Q: The target is a toxin from Rhizobium, with this sequence: MKRLIFSPKATLDIDQIYDYTEEMWSSEQAESYIFAIRDHCDALIAGTARGRTINGIKPGYLALVSGSHFIVYKDDARTVTIILILHRRMNIGSHL

The starting antibody Fv, with heavy (HC) and light (LC) chains each numbered sequentially, is: VH: QVQLVQSGAEVKKPGESVKVSCKASGYNFTFYEMHWVRQAPGQGLEWMGWILARYGSTQYNEKFKGRVTITADKSTSTAYMELSSLRSEDTAVYYCARRKIPSMYWGQGTTVTVSS VL: DIQMTQSPSSLSASVGDRVTITCKASQNIKYSFAWYQQKPGKAPKLLISSLGFSRSGVPSRFSGSGSGTDFTLTISSLQPEDFATYFCQQSKSYPWTFGQGTKVEIK

Computed backbone of the complex, before any changes:
Amino acid sequence: MKRLIFSPKATLDIDQIYDYTEEMWSSEQAESYIFAIRDHCDALIAGTARGRTINGIKPGYLALVSGSHFIVYKDDARTVTIILILHRRMNIGSHL
Amino acid sequence: QVQLVQSGAEVKKPGESVKVSCKASGYNFTFYEMHWVRQAPGQGLEWMGWILARYGSTQYNEKFKGRVTITADKSTSTAYMELSSLRSEDTAVYYCARRKIPSMYWGQGTTVTVSS
Amino acid sequence: DIQMTQSPSSLSASVGDRVTITCKASQNIKYSFAWYQQKPGKAPKLLISSLGFSRSGVPSRFSGSGSGTDFTLTISSLQPEDFATYFCQQSKSYPWTFGQGTKVEIK
Repeated sequence: MKRLIFSPKATLDIDQIYDYTEEMWSSEQAESYIFAIRDHCDALIAGTARGRTINGIKPGYLALVSGSHFIVYKDDARTVTIILILHRRMNIGSHL
Repeated sequence: QVQLVQSGAEVKKPGESVKVSCKASGYNFTFYEMHWVRQAPGQGLEWMGWILARYGSTQYNEKFKGRVTITADKSTSTAYMELSSLRSEDTAVYYCARRKIPSMYWGQGTTVTVSS
Repeated sequence: DIQMTQSPSSLSASVGDRVTITCKASQNIKYSFAWYQQKPGKAPKLLISSLGFSRSGVPSRFSGSGSGTDFTLTISSLQPEDFATYFCQQSKSYPWTFGQGTKVEIK
């Protein structure tokens, strides 16, 4: 099974998503939302989910939808690296 | 920067009460649960309860229910833990801690010694 | 209450050794799990969340794995500053509970 790695940027993104969701909704909803992100990441290494290329991301990176966000990742022979997590309504090109 | 500063060490006798304070800075005090955890000498950590200052809601470990009261003062961003009817086995370091996934921020600890 | 069973309770190892500490929850706690390091006279510090995150400033030699009931902390190459006690914790349900701790001594 491949190793799952979160980049520093992805870690910061999750922290910010937690804060936003907790402020707008509740700590319970924030935790549930973040756990869903982790579930999708686990599905990538288990081979039960697969992202796709989308316009505006670097070649070799894939995107998987989780709720209102894209999980942007790189899938190597031994590792899946989560690069960043961005809101689906944002222009991806302005971030990459 | 998140900072939790606790009151100083206390020496108490059995039957007395102690009130430990935890002043928070560097974040919005009312938005996050403040937890209290203690550690007896040479022992593991033991969760006591929490408060969410925004609503004044609390939850206590049943082991301490009836002896522990957790409160907060929003105007000073300070949480309090009061433990009554002290016993020698209540000798411990008492910590406040703020939860934020993936983080947890701890106060420096307050030593409470209960001796006759 | 959810019991957290940690092993070993203590160990001695040399600088450069690979060290593994395990923790088992009495119920499925999914991702509501963490590893802490505590040095003498200091508050615990979060090392690794079960969300797969090391804290900023945590050396890469620390890694955590597992979800559900079985969790592992690994130190890939033990350093002198890693002398400490390590605790696991669940936050799935109240009361929060901690493992009894693993004291790591450097020879």

A: Every structure and binding effect here is a computed prediction, not a measurement.

Q: What happens with LC Ser32 to Arg in CDR-L1 and LC Leu51 to Gln in CDR-L2?

A: The candidate underperforms in silico, so the starting design remains the reference. LC Leu51 rests against target Ile34, Phe35 and Arg38, while LC Ser32 only grazes target Glu31 and Phe35. Polar replacements may suit this largely hydrophobic patch poorly, but there is no reliable model of the new complex.

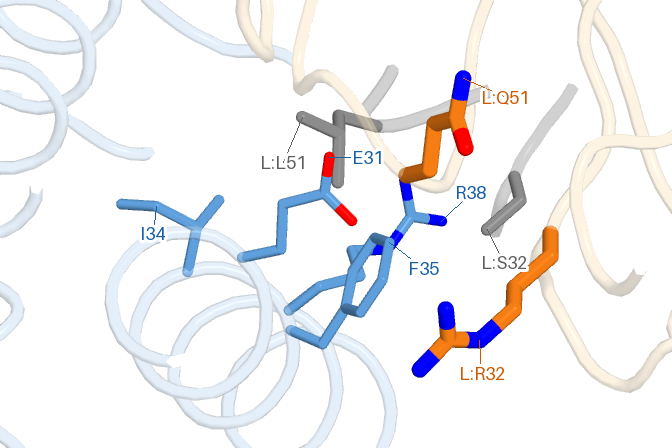
LC Leu51 to Gln and LC Ser32 to Arg, with old side chains gray, new ones orange, and target Glu31, Ile34, Phe35 and Arg38 blue. In every panel, a dashed line is a polar contact in that particular model; only those that persist from model to model count as bonds in the text.

Q: What about LC Lys30 to Tyr and LC Tyr31 to Lys, both in CDR-L1?

A: Computed binding goes down. In the reference, LC Lys30 forms a salt bridge with target Asp39, and LC Tyr31 lies against target Phe35, Arg38 and Asp39, hydrogen bonding to Asp39 and Asp42. The swap may misplace both charge and ring, though its contacts cannot be modeled with confidence.

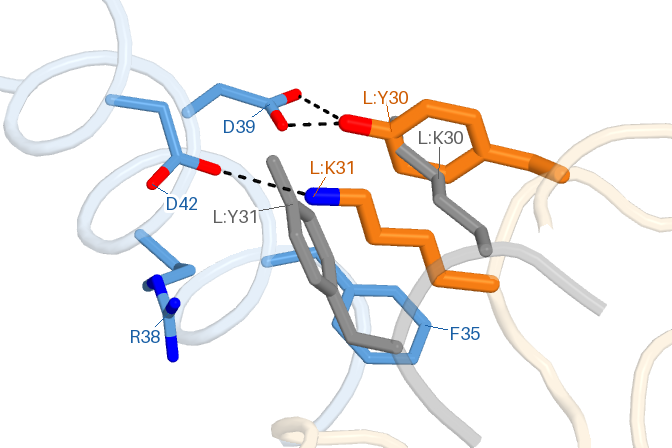
LC Tyr31 to Lys and LC Lys30 to Tyr, with target Phe35, Arg38, Asp39 and Asp42.

Q: And LC Tyr31 to Arg, with LC Ser50 to Trp and LC Leu51 to Glu in CDR-L2?

A: This comes out behind in the prediction. It replaces the tyrosine and leucine that cover target Phe35 and Arg38, and adds bulk at LC Ser50, which has a backbone hydrogen bond with target Arg38. No dependable pose emerges, and no single replacement can be blamed.

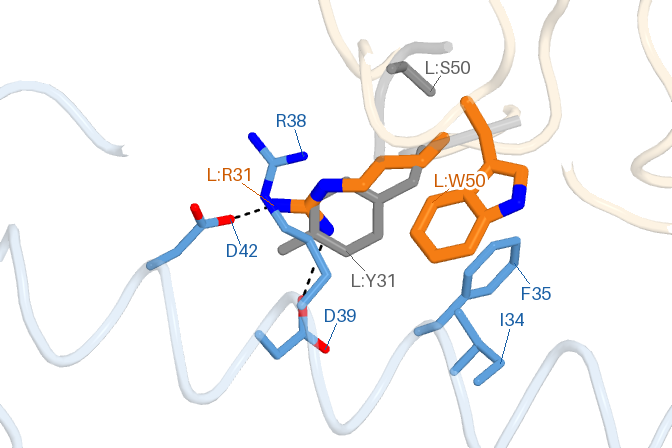
LC Tyr31 to Arg and LC Ser50 to Trp, with target Ile34, Phe35, Arg38, Asp39 and Asp42.

Q: How does HC Tyr32 to His in CDR-H1 fare with LC Phe53 to Ile in CDR-L2?

A: It gives a large predicted gain and becomes the reference. HC Tyr32 hydrogen bonds to target Asp19 and touches Glu22. The histidine fits against target Asp19, Glu22 and Glu23 and hydrogen bonds to both glutamates, suggesting that a compact donor suits this acidic stretch. LC Ile53 keeps the phenylalanine's contact with target Phe6, but not with Thr11 or Ile14.

Elsewhere, HC Glu33 gains a hydrogen bond to target Ser27, HC Arg54 gains one to the backbone of target Glu23, and HC Pro102 meets target Ile14, while LC Ser50 loses its backbone bond. Neither replacement's share is isolated.

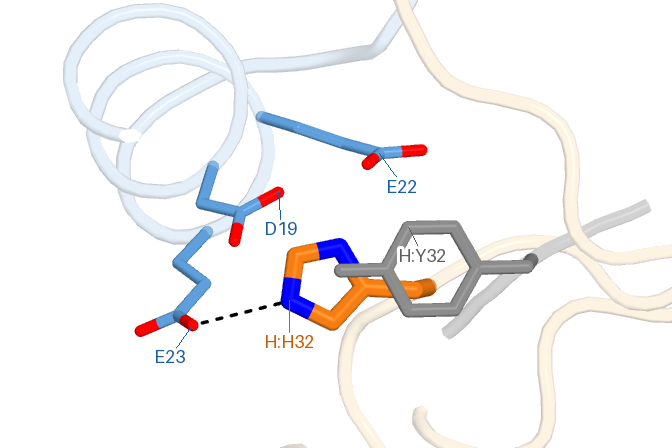
HC Tyr32 to His, with target Asp19, Glu22 and Glu23.

Q: What comes of HC Phe31 to Ile in CDR-H1, LC Ser32 to Ala and LC Leu51 to Tyr?

A: The set is computed to be strongly unfavorable. In the reference, HC Phe31 leans on target Glu23, LC Ser32 now hydrogen bonds to target Glu31, and LC Leu51 also reaches target Ile14. Tyrosine may fit the leucine's space poorly, but the candidate's placement is too uncertain to tell.

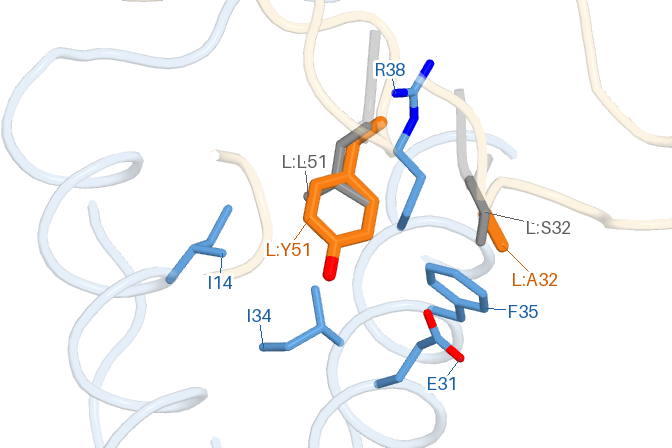
LC Leu51 to Tyr and LC Ser32 to Ala, with target Ile14, Glu31, Ile34, Phe35 and Arg38.

Q: What about HC Asn28 to Arg in CDR-H1 with LC Leu51 to Arg?

A: Computed binding goes down sharply. HC Asn28 only brushes target Glu23, whereas LC Leu51 sits among hydrophobic side chains and beside target Arg38. A positive charge there could be costly, although no trustworthy pose is available to support that inference.

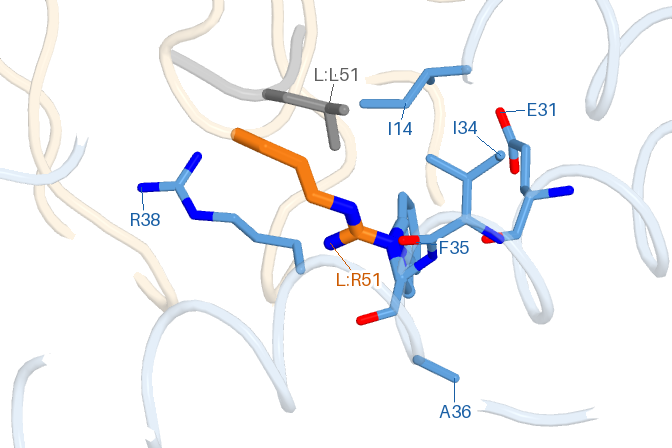
LC Leu51 to Arg, with target residues including Ile14, Ile34, Phe35 and Arg38.

Q: And LC Ser32 to Glu with LC Ile53 to Ser?

A: That is a predicted loss. LC Glu32 lacks the serine's hydrogen bond to target Glu31, and LC Ser53 gives up the contact with target Phe6, probably being too small and polar for that surface. The binder shifts, regaining the LC Ser50 backbone bond among other contacts, but HC His32 parts from target Asp19 and Glu23.

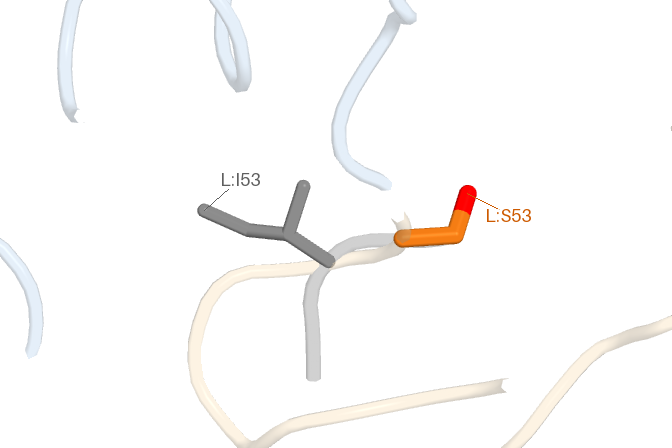
LC Ile53 to Ser, with the old binder laid onto the new pose and no target residue near enough to draw.

Q: In CDR-H3, what do HC Lys100 to Val and HC Ser103 to Lys do?

A: Computed binding is about level, and the reference stays. HC Val100 loses the lysine's salt bridges to target Asp15 and Asp19. However, HC Lys103 bridges to target Asp15, which the serine hardly reaches, and so does LC Arg55. The new charge pairs plausibly offset the lost ones.

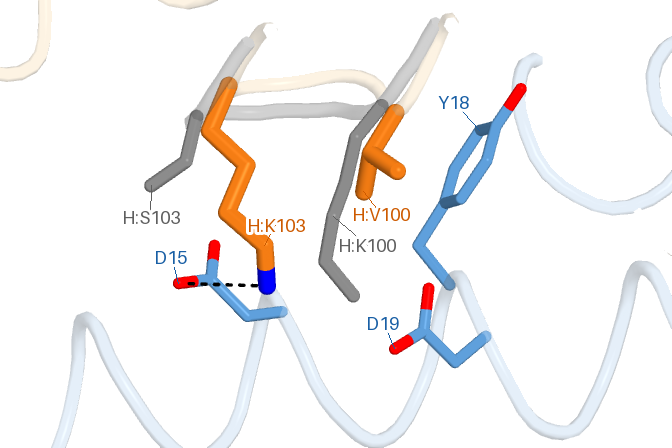
HC Lys100 to Val and HC Ser103 to Lys, with target Asp15, Tyr18 and Asp19.

Q: How about HC Phe31 to Tyr, together with HC Arg98 to Tyr in CDR-H3?

A: The pair comes out far behind in the prediction. HC Phe31 contacts target Glu23, and HC Arg98 makes a salt bridge with target Asp19 that tyrosine cannot reproduce. Losing that charge may matter, but the new arrangement is not reliably predicted.

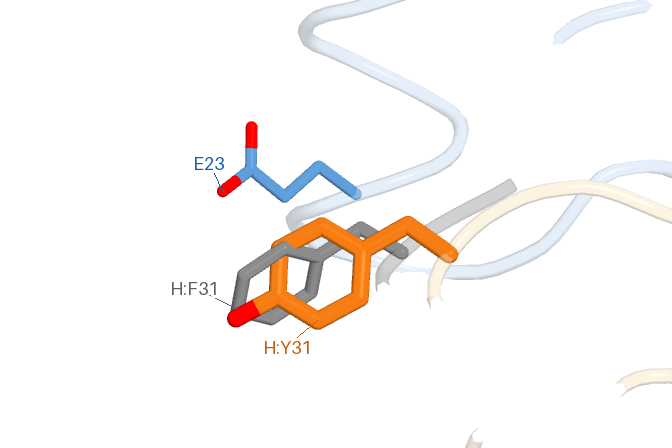
HC Phe31 to Tyr, with target Glu23.

Q: What follows from HC Pro102 to Ser in CDR-H3, LC Lys30 to Arg and LC Ile53 to Leu?

A: This candidate outperforms the reference in silico and takes its place. HC Ser102 trades the proline's packing against target Ile14 and Asp15 for a hydrogen bond to target Glu31. LC Arg30 keeps the salt bridge to target Asp39 and adds contact with Phe35. LC Leu53 extends beyond target Phe6 to Thr11 and Ile14, perhaps because its branching suits that patch.

LC Arg55 also gains a salt bridge to target Asp15, while some contacts lapse, including the LC Ser32 hydrogen bond. The credit belongs to the replacements jointly.

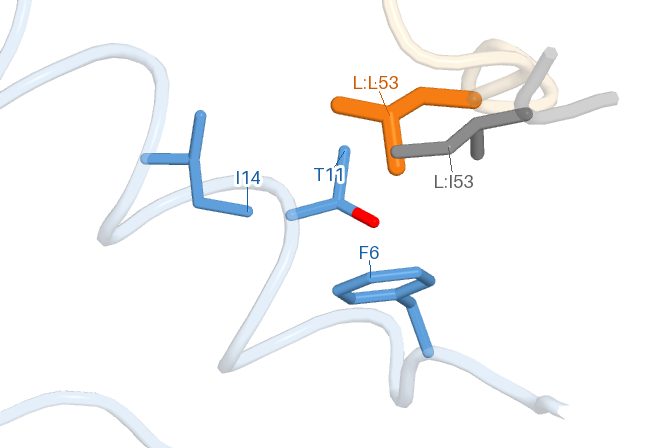
LC Ile53 to Leu, with target Phe6, Thr11 and Ile14.

Q: And HC Ser57 to Thr in CDR-H2 with LC Ser54 to Leu in CDR-L2?

A: Computed binding goes up, making this the new reference. HC position 57 has no persistent target contact with either side chain, and LC position 54 only skims target Thr11 before and after. The contacts do not explain the gain.

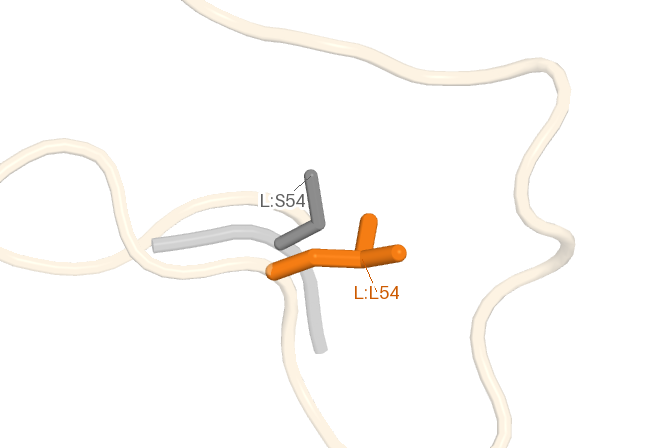
LC Ser54 to Leu, with no target residue near enough to draw.

Q: What about HC Glu33 to Ser in CDR-H1 with HC Ser102 to His?

A: The combination is computed to be unfavorable. It removes a negative charge close to target Glu22, but also the hydrogen bonds from HC Glu33 to target Ser27 and from HC Ser102 to target Glu31. Neither new residue makes a lasting contact, and HC Arg99 loses its links to the same target residues, suggesting an interdependent polar network.

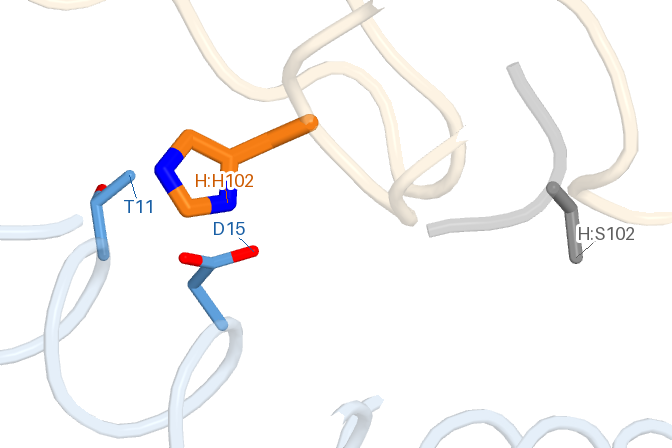
HC Ser102 to His, with target Thr11 and Asp15 and the old binder laid onto the new pose.

Q: How do HC Phe31 to Lys, HC His32 to Lys and LC Tyr31 to Phe fare?

A: The prediction is essentially unchanged, so the reference stands. HC Lys31 adds a salt bridge to the existing contact with target Glu23, and HC Lys32 exchanges the histidine's hydrogen bonds for bridges to target Asp19 and Glu22. LC Phe31 still covers target Phe35 and Arg38, but lacks the hydroxyl for Asp39 and Asp42. HC Asn28, Glu33 and Arg54 also lose hydrogen bonds, so gains and losses may cancel.

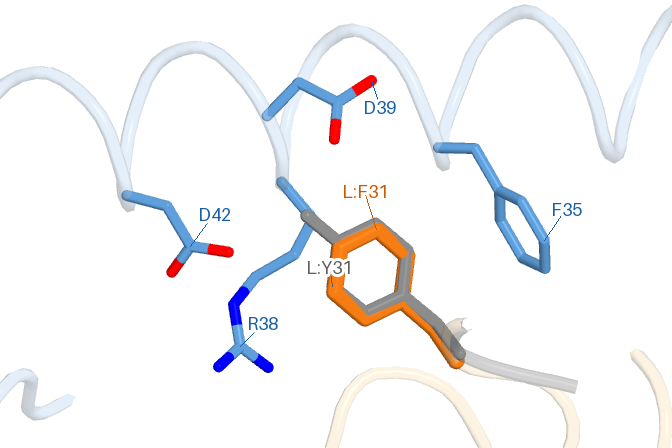
LC Tyr31 to Phe, with target Phe35, Arg38, Asp39 and Asp42.

Q: And LC Tyr31 to Trp with LC Ser50 to Ala?

A: It roughly ties in silico and is not carried forward. LC Trp31 keeps the packing against target Phe35 and Arg38 without the tyrosine's hydrogen bonds, hinting that the ring matters more than the hydroxyl. LC Ala50 loses only a glancing contact with target Phe35, while HC Ser102 gains a backbone hydrogen bond with target Tyr18.

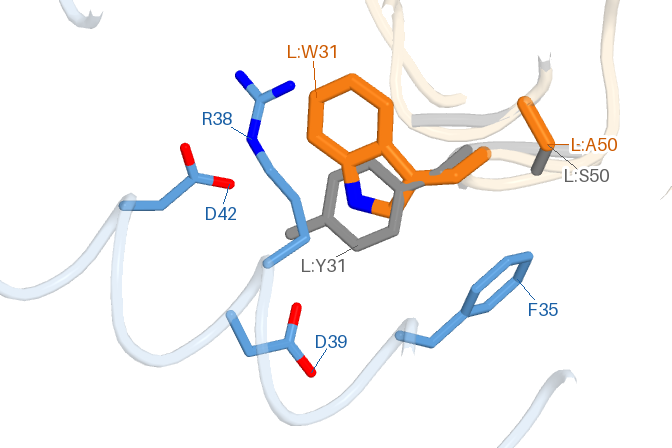
LC Tyr31 to Trp and LC Ser50 to Ala, with target Phe35, Arg38, Asp39 and Asp42.

Q: What happens with HC Phe31 to Asn and LC Leu51 to Thr?

A: A large predicted loss results. Both trade packing for hydrogen bonding, HC Asn31 with target Glu23 and LC Thr51 with target Arg38. The leucine's contact with target Ile34 and Phe35 disappears, and HC Asn28 and His32 let go of target Glu23. The new polar bonds seem a poor substitute.

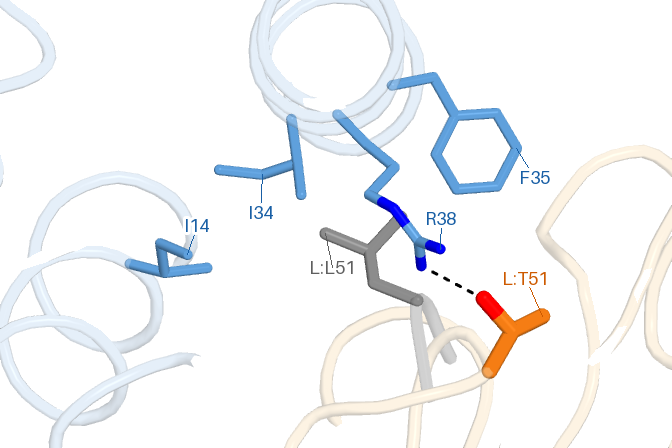
LC Leu51 to Thr, with target Ile14, Ile34, Phe35 and Arg38.

Q: What about HC Phe31 to Tyr with LC Tyr31 to Ile?

A: It underperforms in silico. HC Tyr31 meets target Glu23 as phenylalanine does, though HC Asn28 loses its bond there. LC Ile31 retains target Phe35 and Arg38 but not Asp39 or Asp42, and LC Arg30 slips off target Phe35. A branched side chain may fill this site less well than a flat ring.

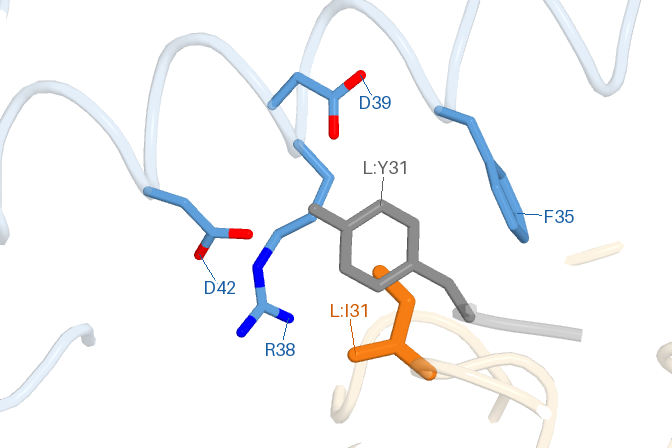
LC Tyr31 to Ile, with target Phe35, Arg38, Asp39 and Asp42.

Q: And HC Ser102 to Leu, LC Ser32 to Asp and LC Leu51 to Phe?

A: Computed binding goes down steeply. HC Leu102 swaps the hydrogen bond to target Glu31 for packing against Ile14, Asp15, Tyr18 and Ile34. LC Phe51 picks up target Phe6, Ile14 and Ile37 but leaves Phe35, and LC Asp32 brings a like charge near target Glu31. The binder moves and CDR-H1 loses contacts with target Asp19 and Glu23, so bulk or repulsion may outweigh the added packing.

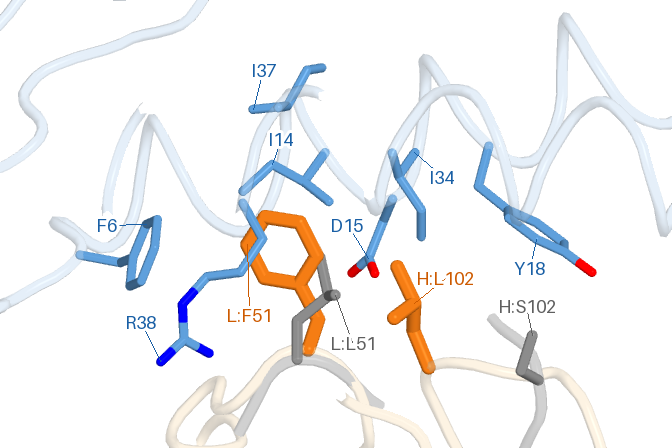
LC Leu51 to Phe and HC Ser102 to Leu, with target residues including Phe6, Ile14, Tyr18, Ile34 and Arg38.

Q: How does HC Lys100 to Arg fare with LC Tyr31 to Gln?

A: It comes out behind in the prediction. HC Arg100 preserves the lysine's contact with target Asp15 and salt bridge to Asp19. LC Gln31 touches only target Phe35, losing Arg38, Asp39 and Asp42. The missing tyrosine is the likelier cause, though its effect is not isolated.

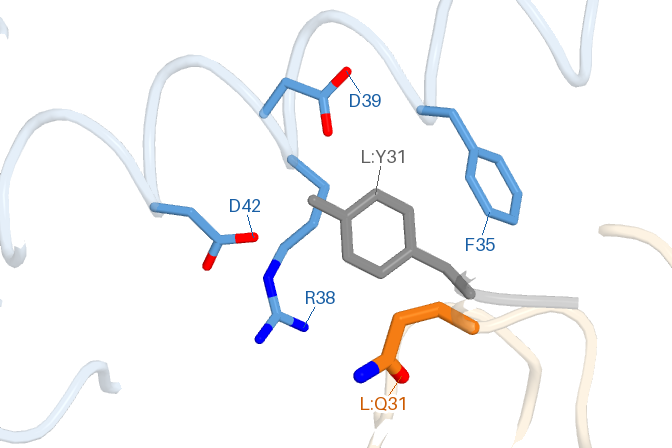
LC Tyr31 to Gln, with target Phe35, Arg38, Asp39 and Asp42.

Q: Which design is best overall?

A: The one carrying HC Tyr32 to His, Ser57 to Thr and Pro102 to Ser, with LC Lys30 to Arg, Phe53 to Leu and Ser54 to Leu. It comes out far ahead of the start in the prediction, with a confidently modeled interface. Its sequence is: VH: QVQLVQSGAEVKKPGESVKVSCKASGYNFTFHEMHWVRQAPGQGLEWMGWILARYGTTQYNEKFKGRVTITADKSTSTAYMELSSLRSEDTAVYYCARRKISSMYWGQGTTVTVSS VL: DIQMTQSPSSLSASVGDRVTITCKASQNIRYSFAWYQQKPGKAPKLLISSLGLLRSGVPSRFSGSGSGTDFTLTISSLQPEDFATYFCQQSKSYPWTFGQGTKVEIK

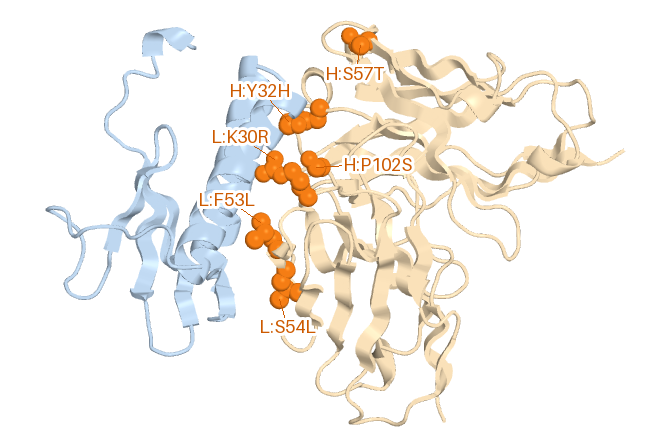
The whole final complex, with the target pale blue, the binder pale orange and side chains that differ from the start as orange spheres.

Q: What does this target want from a binder?

A: The predictions favor hydrogen bond donors and positive charges along target Asp15, Asp19, Glu22 and Glu23, supplied by HC His32, Arg98 and Lys100 and by LC Arg55. They also favor a polar network from HC Glu33, Arg99 and a small Ser102 to target Ser27 and Glu31.

On the more hydrophobic surface, they favor LC Leu51 against target Ile34, Phe35 and Arg38, and LC Leu53 against target Phe6, Thr11 and Ile14. LC position 31 appears to need an aromatic ring over target Phe35 and Arg38, with a positive neighbor at LC position 30 for target Asp39.

They disfavor polar, charged or aromatic replacements of LC Leu51, nonaromatic residues at LC position 31, charges at LC position 32, bulk at HC position 102 and loss of HC Arg98. Because every candidate combines replacements, each of these preferences remains an inference.